Student: The target is the DUF4254 domain-containing protein from Rhodococcus, and its sequence is: MHESTLTVHLRAVLQLTQTQIQILAARRERTADPVRLREIADDLEHALGYRDALEQALQDGGAPAERPSARASRLSRCVEQIATSGDGRRVAVLERVLHEQLVDRTRALARLTAAGDHRPVHYWARRYLAHCRSLGEPQPAGGDEPWSVRSR
The binder is a minibinder of 71 residues, and its starting sequence is: MSEEEEEEEEENKELNEKYLKILKKAHKELSSWYNKLEAEGKPENLSDLIDLKQVIIVLKKTIEAFERMAQ
What do "stronger" and "weaker" rest on here?

Tutor: Every structure and every outcome is computed, not measured: a change in binding means a change in how a structure prediction model scores that variant's interface.

Student: The first candidate carries p.Ala65Ser. Ala65 sits on the binder's second helix and only grazes the target's Val93. What does a serine do there?

Tutor: The modelled interaction gets weaker, so the starting design remains the best design so far. The model no longer settles on a confident placement, so there are no new contacts to read. Serine is slightly larger than alanine and adds a polar hydroxyl beside a greasy valine, which may be unwelcome, but the contacts alone don't explain the drop.

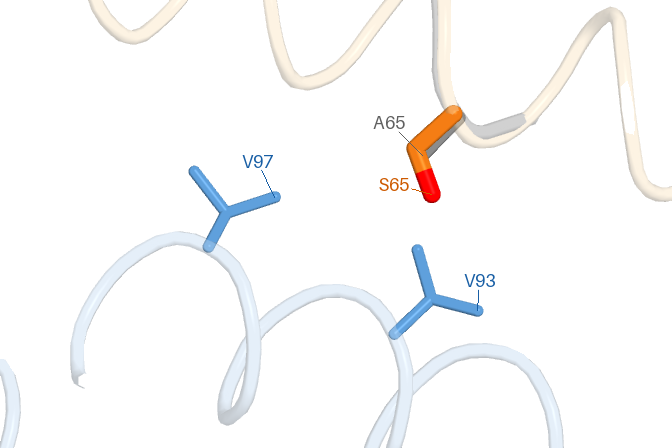
p.Ala65Ser with the target's Val93 and Val97, laid onto the earlier design's pose, with the old side chain gray, the new one orange and the target's residues blue. These views use one predicted model apiece and draw its polar contacts as dashes; some don't hold up in repeat predictions, and the text doesn't count them.

Student: Next is p.Val55Ser, also on the second helix. Val55 packs against the target's Leu75. How does this polar replacement fare?

Tutor: It is predicted to bind far better, and it becomes the best design so far. Ser55 hydrogen-bonds to the target's Gln15 through both its side chain and its backbone, and it still rests against Leu75. Nearby, the backbone of Asp51 also bonds to Gln15, and Ile50 now packs on Arg11, while Ser47 swaps its hydrogen bond with Arg11 for simple packing. The likely reason is that serine can satisfy a polar neighbor that valine cannot.

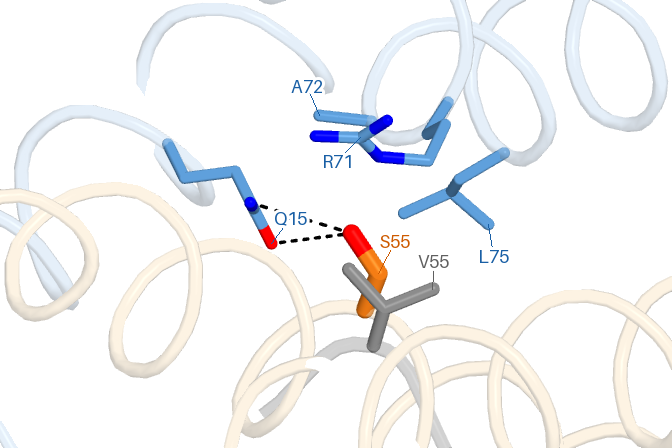
p.Val55Ser with the target's Gln15, Arg71, Ala72 and Leu75.

Student: With Ser55 in place, a candidate combines p.Ser47His and p.Lys61Trp, both on the second helix. Ser47 packs on the target's Arg11, and Lys61 packs on its Gln101. Do the larger rings change anything?

Tutor: Predicted binding stays about the same, so neither mutation is carried forward. His47 gains a hydrogen bond to the target's Glu3 and touches Ala63 as well as Arg11. Trp61 keeps Gln101 and reaches Trp147. Extra contacts evidently need not bring a better prediction; these may lie where little is at stake.

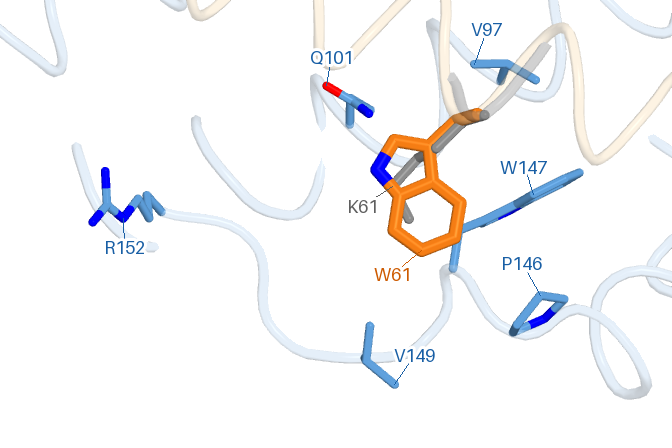
p.Lys61Trp with the target's Val97, Gln101, Pro146, Trp147, Val149 and Arg152.

Student: Now p.Tyr19Phe on the first helix comes with p.Val58Arg on the second. Tyr19 packs on the target's Ile82 and Arg90 and hydrogen-bonds to Ser85; Val58 packs on Leu75 and Leu98. What happens?

Tutor: The pair is predicted to destabilize the complex severely, and the best design so far stands. No reliable placement emerges for either new side chain. One plausible cause is arginine's charge and bulk arriving where valine met two leucines. Phenylalanine also lacks the hydroxyl that tyrosine uses, and the candidate cannot tell us how much each mutation contributes.

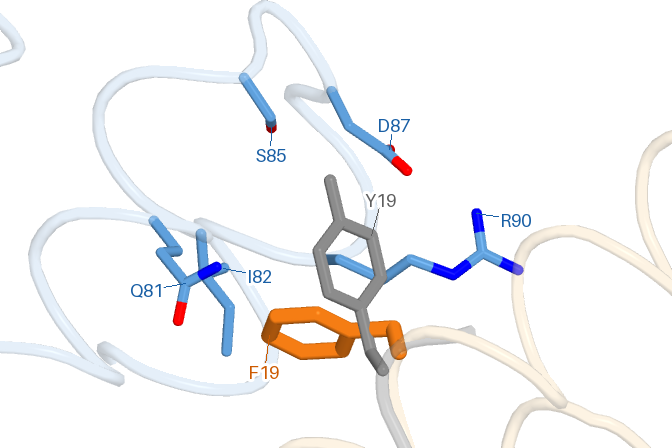
p.Tyr19Phe with the target's Gln81, Ile82, Ser85, Asp87 and Arg90, laid onto the earlier design's pose.

Student: p.Leu15Phe is tried alone, on the first helix. Leu15 packs on the target's Arg90. Does an aromatic ring do better or worse against that arginine?

Tutor: Neither, noticeably: the modelled interaction keeps its strength, and Leu15 stays. Phe15 packs on the same Arg90. Both side chains are greasy and can cover the arginine, which probably makes them interchangeable here.

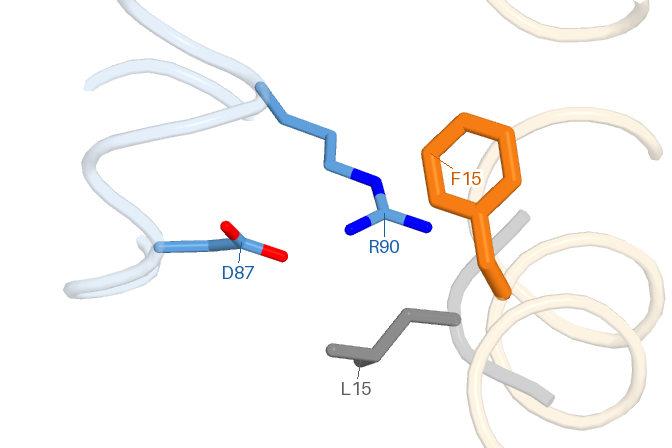
p.Leu15Phe with the target's Asp87 and Arg90.

Student: The following candidate has p.Gln54Met and p.Phe66Asp, both on the second helix. Gln54 packs on the target's Ala12, Gln15 and Leu16 and hydrogen-bonds to Gln101 and Arg105. Phe66 packs on Ile82, Arg90 and Val93.

Tutor: That combination is predicted to diminish binding greatly, and it is dropped. Met54 keeps the packing and adds Arg105 to it, but has no hydrogen bonds there. Asp66 merely skims Arg90 and Val93 and loses Ile82. Away from the mutations, Asn12 loses its hydrogen bonds to Arg89 and Arg90. Trading a large aromatic for a small charged residue probably costs greasy contact, though the two mutations cannot be separated.

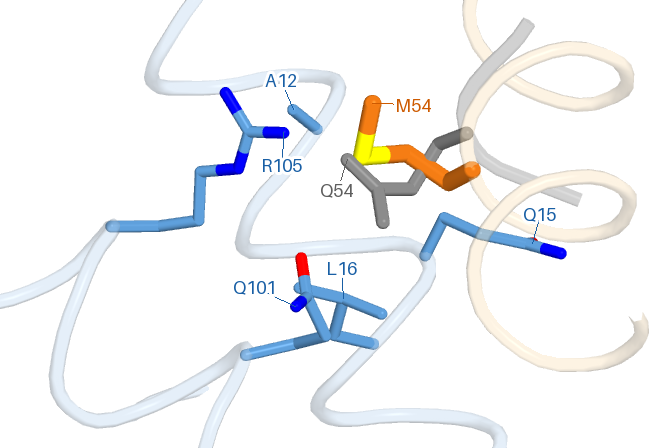
p.Gln54Met with the target's Ala12, Gln15, Leu16, Gln101 and Arg105.

Student: What about p.Leu30Val on the first helix with p.Ser47Arg on the second? Leu30 packs on the target's Arg74, and Ser47 on its Arg11.

Tutor: The model sees no real difference, so the best design so far is unchanged. Val30 still packs on Arg74. Arg47 touches Arg11 and Ala63, and its side chain hydrogen-bonds to the backbone of Gly62. Leu46, Leu49 and Ile50 also pick up Val149, while Gln54 loses its bond to Gln101 and Phe66 loses Ile82. Gains and losses may simply offset each other.

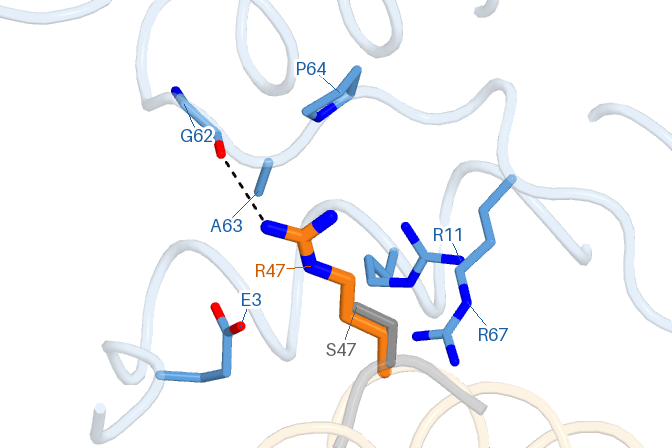
p.Ser47Arg with the target's Glu3, Arg11, Gly62, Ala63, Pro64 and Arg67.

Student: p.Ile22Leu is a subtle one, on the first helix. Ile22 packs on the target's Gln81. Does moving the branch of the side chain matter?

Tutor: Not visibly; predicted binding holds level and Ile22 remains. Leu22 packs on Gln81 and also reaches Cys78. The two side chains match in size and greasiness, a likely reason for so little change.

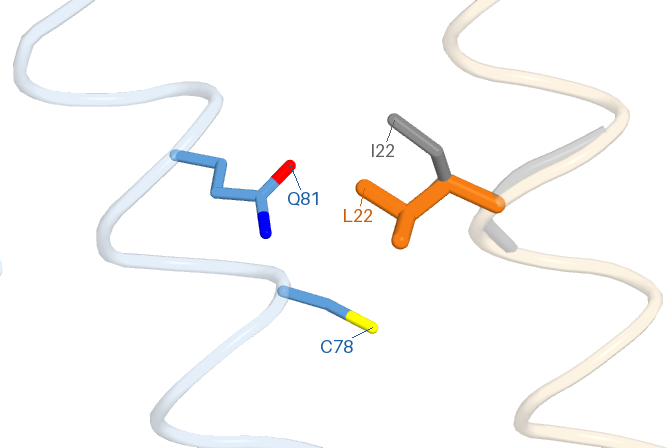
p.Ile22Leu with the target's Cys78 and Gln81.

Student: The same position changes again, to methionine, in a candidate with p.Asn12Asp and p.Ile22Met. Asn12, near the start of the first helix, hydrogen-bonds to the target's Arg89 and Arg90, partly through its backbone. Ile22 still packs on Gln81.

Tutor: This pair is predicted to boost binding, and both mutations go forward in the new best design so far. Asp12 forms salt bridges with Arg89 and Arg90 and keeps the backbone hydrogen bond to Arg90. Met22 packs on Cys78, Gln81 and Ile82. Asn16 gains packing on Arg90, although Tyr19 gives up its hydrogen bond to Ser85. A negative charge facing two positive ones is an attractive explanation, but neither mutation is tested alone, so the credit stays shared.

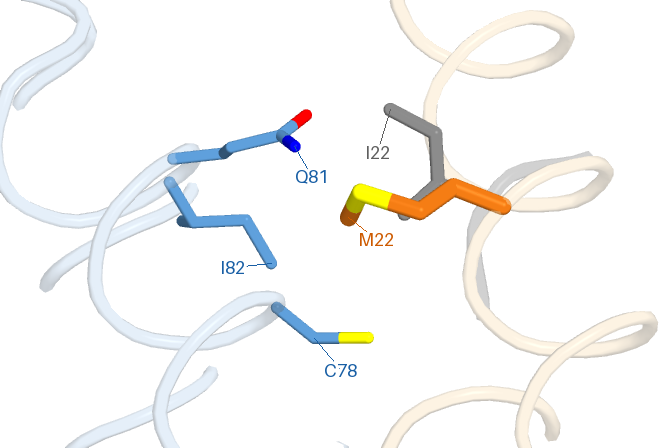
p.Ile22Met with the target's Cys78, Gln81 and Ile82.

Student: From that design, p.Lys25Glu on the first helix joins p.Phe66Pro on the second. Lys25 only brushes the target's Arg74, and Phe66 packs on Ile82, Arg90 and Val93.

Tutor: The candidate is predicted to bind far worse, and it is set aside. The whole pose shifts: Glu25 has no steady contact, and Pro66 just grazes Ala70 and Arg71. Proline tends to disrupt helices and cannot replace phenylalanine's aromatic surface, so it is the likelier culprit, but the pairing leaves that unproven.

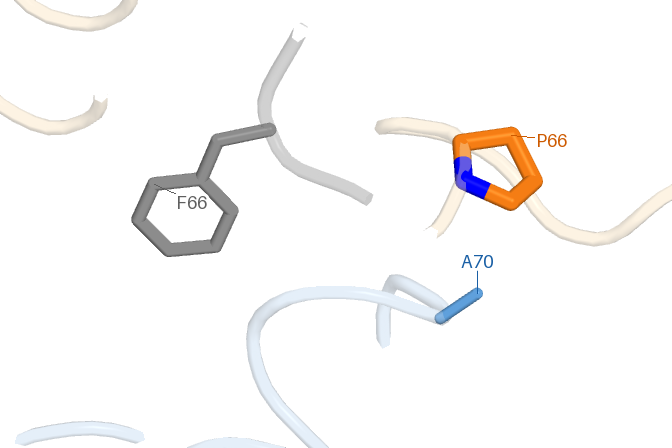
p.Phe66Pro with the target's Ala70, the old binder laid onto the new pose.

Student: Next come p.Leu46Tyr and p.Thr62Leu, both on the second helix. Leu46 packs on the target's Glu3, while Thr62 lightly touches Leu94 and Val97.

Tutor: Predicted binding barely moves, and neither mutation is kept. Leu62 packs properly on Leu94 and Val97, as a greasier side chain might. Tyr46, however, only skims Ser4 and Val8, and Asn16 loses its packing on Arg90. Those losses may cancel the gain.

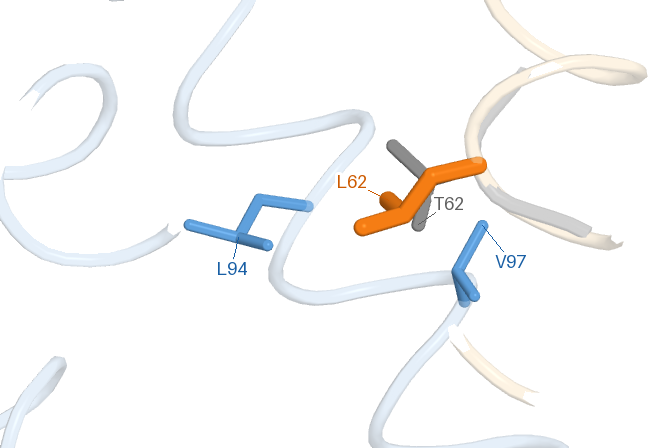
p.Thr62Leu with the target's Leu94 and Val97.

Student: p.Leu46Tyr returns, this time with p.Ala70Pro. Leu46 packs on the target's Glu3; Ala70, next to the binder's last residue, has no steady contact.

Tutor: Again the outcome is level, and the best design so far stays put. Tyr46 lightly touches Glu3 and Val8, and Pro70 brushes Arg89. Tyr19 regains its hydrogen bond to Ser85, but Asp12 now lies close to Asp87, a like charge. A proline this near the chain's end probably has little helix left to disturb.

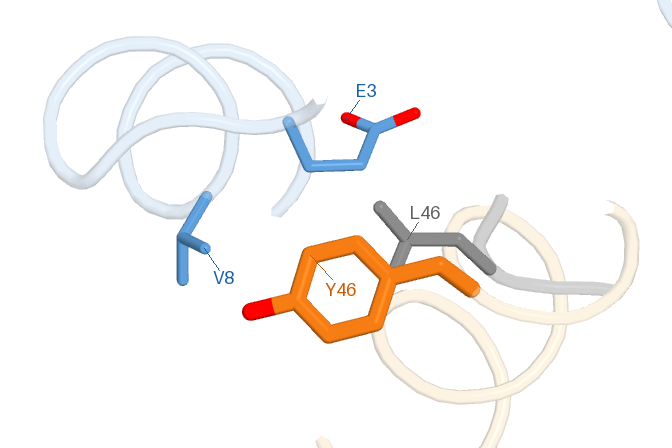
p.Leu46Tyr with the target's Glu3 and Val8, from the candidate that also carries p.Ala70Pro.

Student: And p.Leu46Tyr by itself, with the same starting contact to Glu3?

Tutor: On its own it also leaves the modelled interaction about as strong as before, so Leu46 stays. Tyr46 packs on Glu3 just as leucine does. Thr62 gains packing on Leu94, and Asp12 again sits near Asp87. Either side chain seems able to cover this spot.

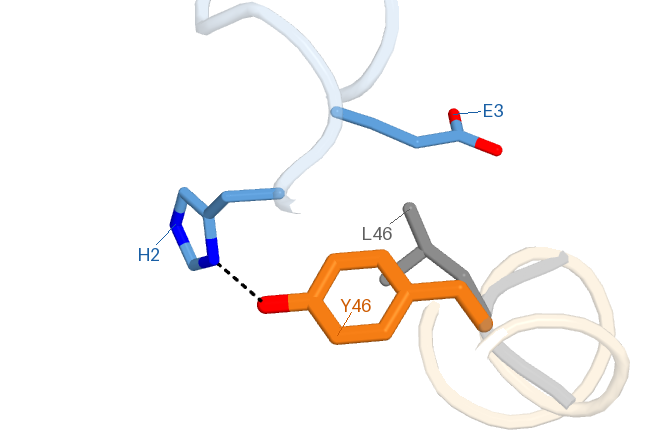
p.Leu46Tyr, as a single mutation, with the target's His2 and Glu3.

Student: Then p.Ser47Gln and p.Asp51Val arrive together on the second helix. Ser47 packs on the target's Arg11. Asp51 forms a salt bridge with Arg11, and its backbone hydrogen-bonds to Gln15. Is losing that charge serious?

Tutor: Apparently not in this pairing: predicted stability is about equal, and the design is not updated. Gln47 packs on Arg11 and hydrogen-bonds to it. Val51 packs on Arg11 and Gln15 and keeps its backbone bond to Gln15, though Ser55 loses its own backbone bond there. Tyr19 regains Ser85. Glutamine's new bond may make up for the missing salt bridge.

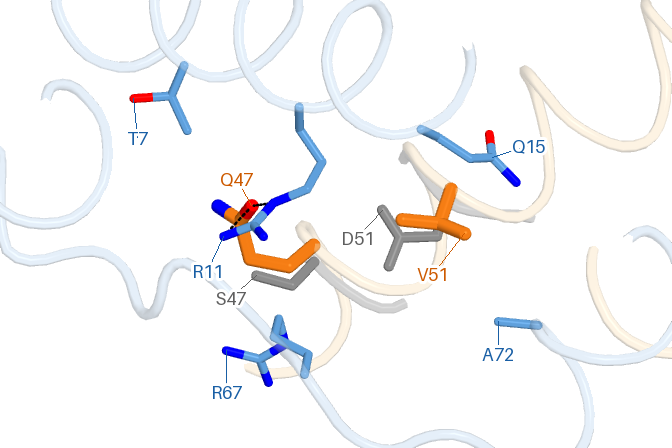
p.Asp51Val and p.Ser47Gln with the target's Thr7, Arg11, Gln15, Arg67 and Ala72.

Student: p.Lys18Arg on the first helix is combined with p.Thr62Leu on the second. Lys18 has no steady contact with the target, and Thr62 lightly touches Leu94 and Val97.

Tutor: The prediction is flat once more, and nothing is carried forward. Arg18 also lacks a steady contact. Leu62 packs on Leu94 and Val97, and Tyr19 hydrogen-bonds to Ser85 and to the backbone of Gly86. Against that, Asn16 loses Arg90, Val58 loses Leu98, and Asp12 comes close to Asp87. As before, leucine's better local packing may be offset elsewhere.

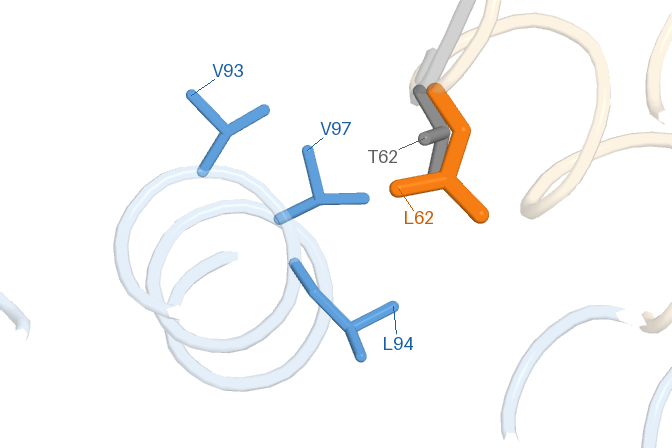
p.Thr62Leu with the target's Val93, Leu94 and Val97, from the candidate that also carries p.Lys18Arg.

Student: What does p.Ser47Gln do without a partner? Ser47 packs on the target's Arg11.

Tutor: It binds about equally well in the model, so Ser47 remains. Gln47 packs on Arg11 and adds a hydrogen bond to it, and Tyr19 regains its bond to Ser85. The longer polar side chain suits Arg11, yet the prediction does not reward it, and the contacts don't say why.

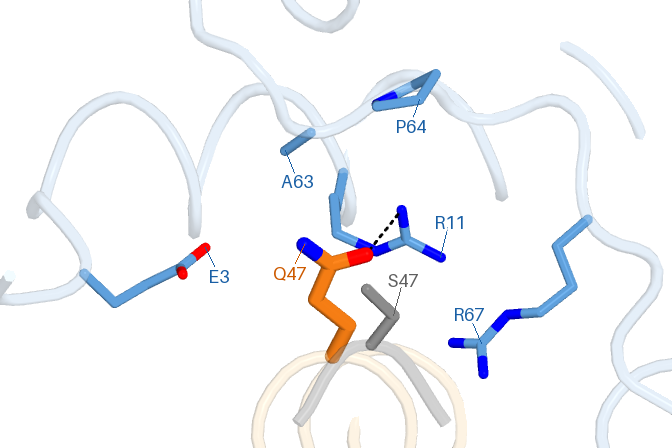
p.Ser47Gln with the target's Glu3, Arg11, Ala63, Pro64 and Arg67.

Student: p.Asp51Val also reappears, now beside p.Lys61Leu. Asp51 has its salt bridge with Arg11 and backbone bond to Gln15; Lys61 packs on Gln101.

Tutor: The predicted interaction neither strengthens nor weakens appreciably, and both original residues stay. Val51 packs on Gln15 but loses the salt bridge and the backbone bond, and Ser55 loses its backbone bond to Gln15 too. Leu61 packs on Val97 as well as Gln101. That added greasy contact may help balance the loss, and here no glutamine at position 47 is present to compensate.

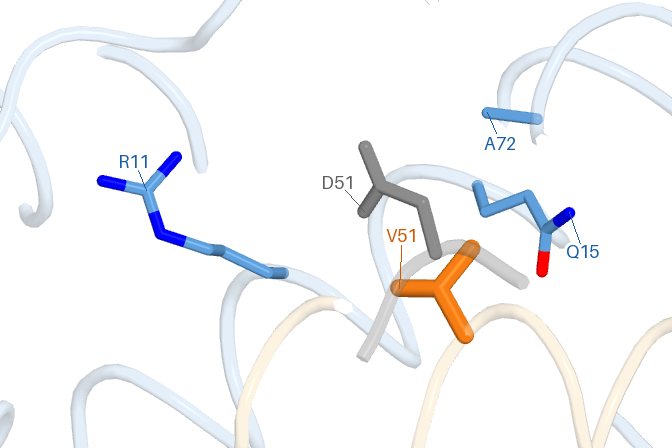
p.Asp51Val with the target's Arg11, Gln15 and Ala72, from the candidate that also carries p.Lys61Leu.

Student: Position 66 comes up alone, with p.Phe66His. Phe66 packs on the target's Ile82, Arg90 and Val93. Histidine keeps a ring, so is that enough?

Tutor: No, it is predicted to bind worse, and Phe66 is retained. His66 still packs on Arg90 and Val93 but loses Ile82, even as Lys61 gains Val97. Histidine's ring is smaller and more polar, which probably suits this greasy contact less well.

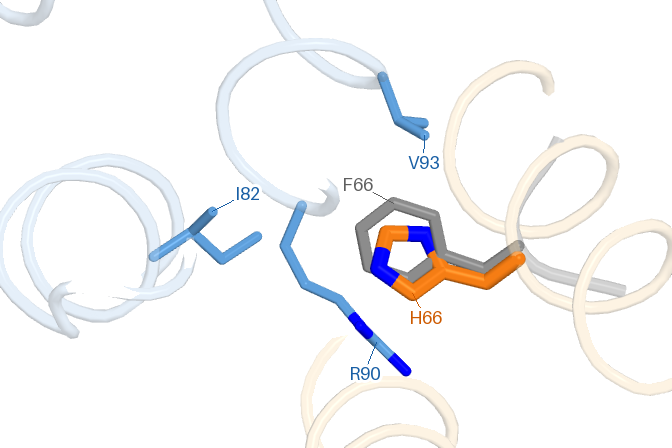
p.Phe66His with the target's Ile82, Arg90 and Val93.

Student: And p.Leu23Met, on the first helix, where Leu23 packs on the target's Cys78 and Ile82?

Tutor: Predicted binding is essentially unchanged, so Leu23 stays. Met23 only lightly touches Ile82, while Leu49 gains packing on Val149. That distant contact may offset the looser local fit.

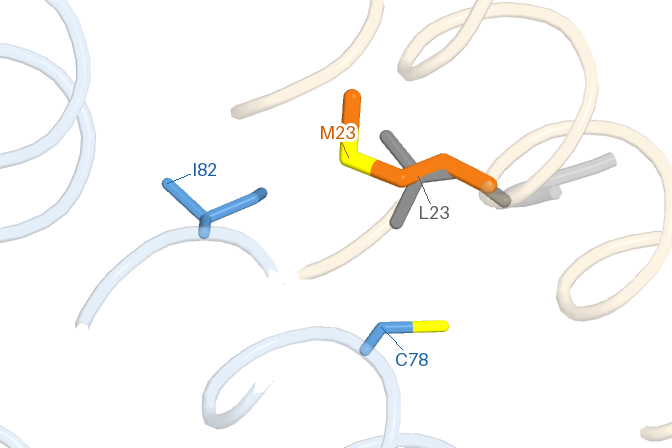
p.Leu23Met with the target's Cys78 and Ile82.

Student: Where does that leave the overall best?

Tutor: It is the design carrying p.Val55Ser, p.Asn12Asp and p.Ile22Met, predicted to bind far better than the starting binder. Its sequence is: MSEEEEEEEEEDKELNEKYLKMLKKAHKELSSWYNKLEAEGKPENLSDLIDLKQSIIVLKKTIEAFERMAQ

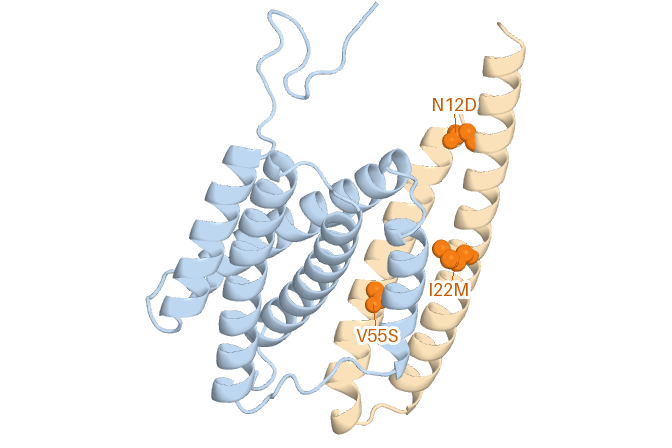
The whole final complex, with the target pale blue, the binder pale orange and the side chains that differ from the start shown as orange spheres.

Student: So what does this target want from a binder?

Tutor: The predictions favor a small polar residue at position 55, where serine meets Gln15 and still sits against Leu75; that gain is large and comes from a single mutation. They also favor a large, greasy aromatic at position 66, against Ile82, Arg90 and Val93. Histidine alone weakens the prediction there, and the candidates with aspartate or proline fare far worse, though each has a partner mutation.

At the first helix, an acidic residue at position 12 facing Arg89 and Arg90, with a flexible greasy one at 22, is a favored pair whose shares are unknown. Acidic residues are not needed opposite every arginine, however: valine replaces Asp51 without a clear loss, at least alongside other mutations.

Positions 15, 23 and 46 accept the greasy or aromatic swaps tried, and 47 accepts several polar ones. Better contacts at 47, 61 or 62 bring no clear gain. It seems wise to leave Ala65 alone, to avoid proline within the helix at 66, and to be wary of charge at 58 or of losing Tyr19's hydroxyl, remembering that those last two are tested only together.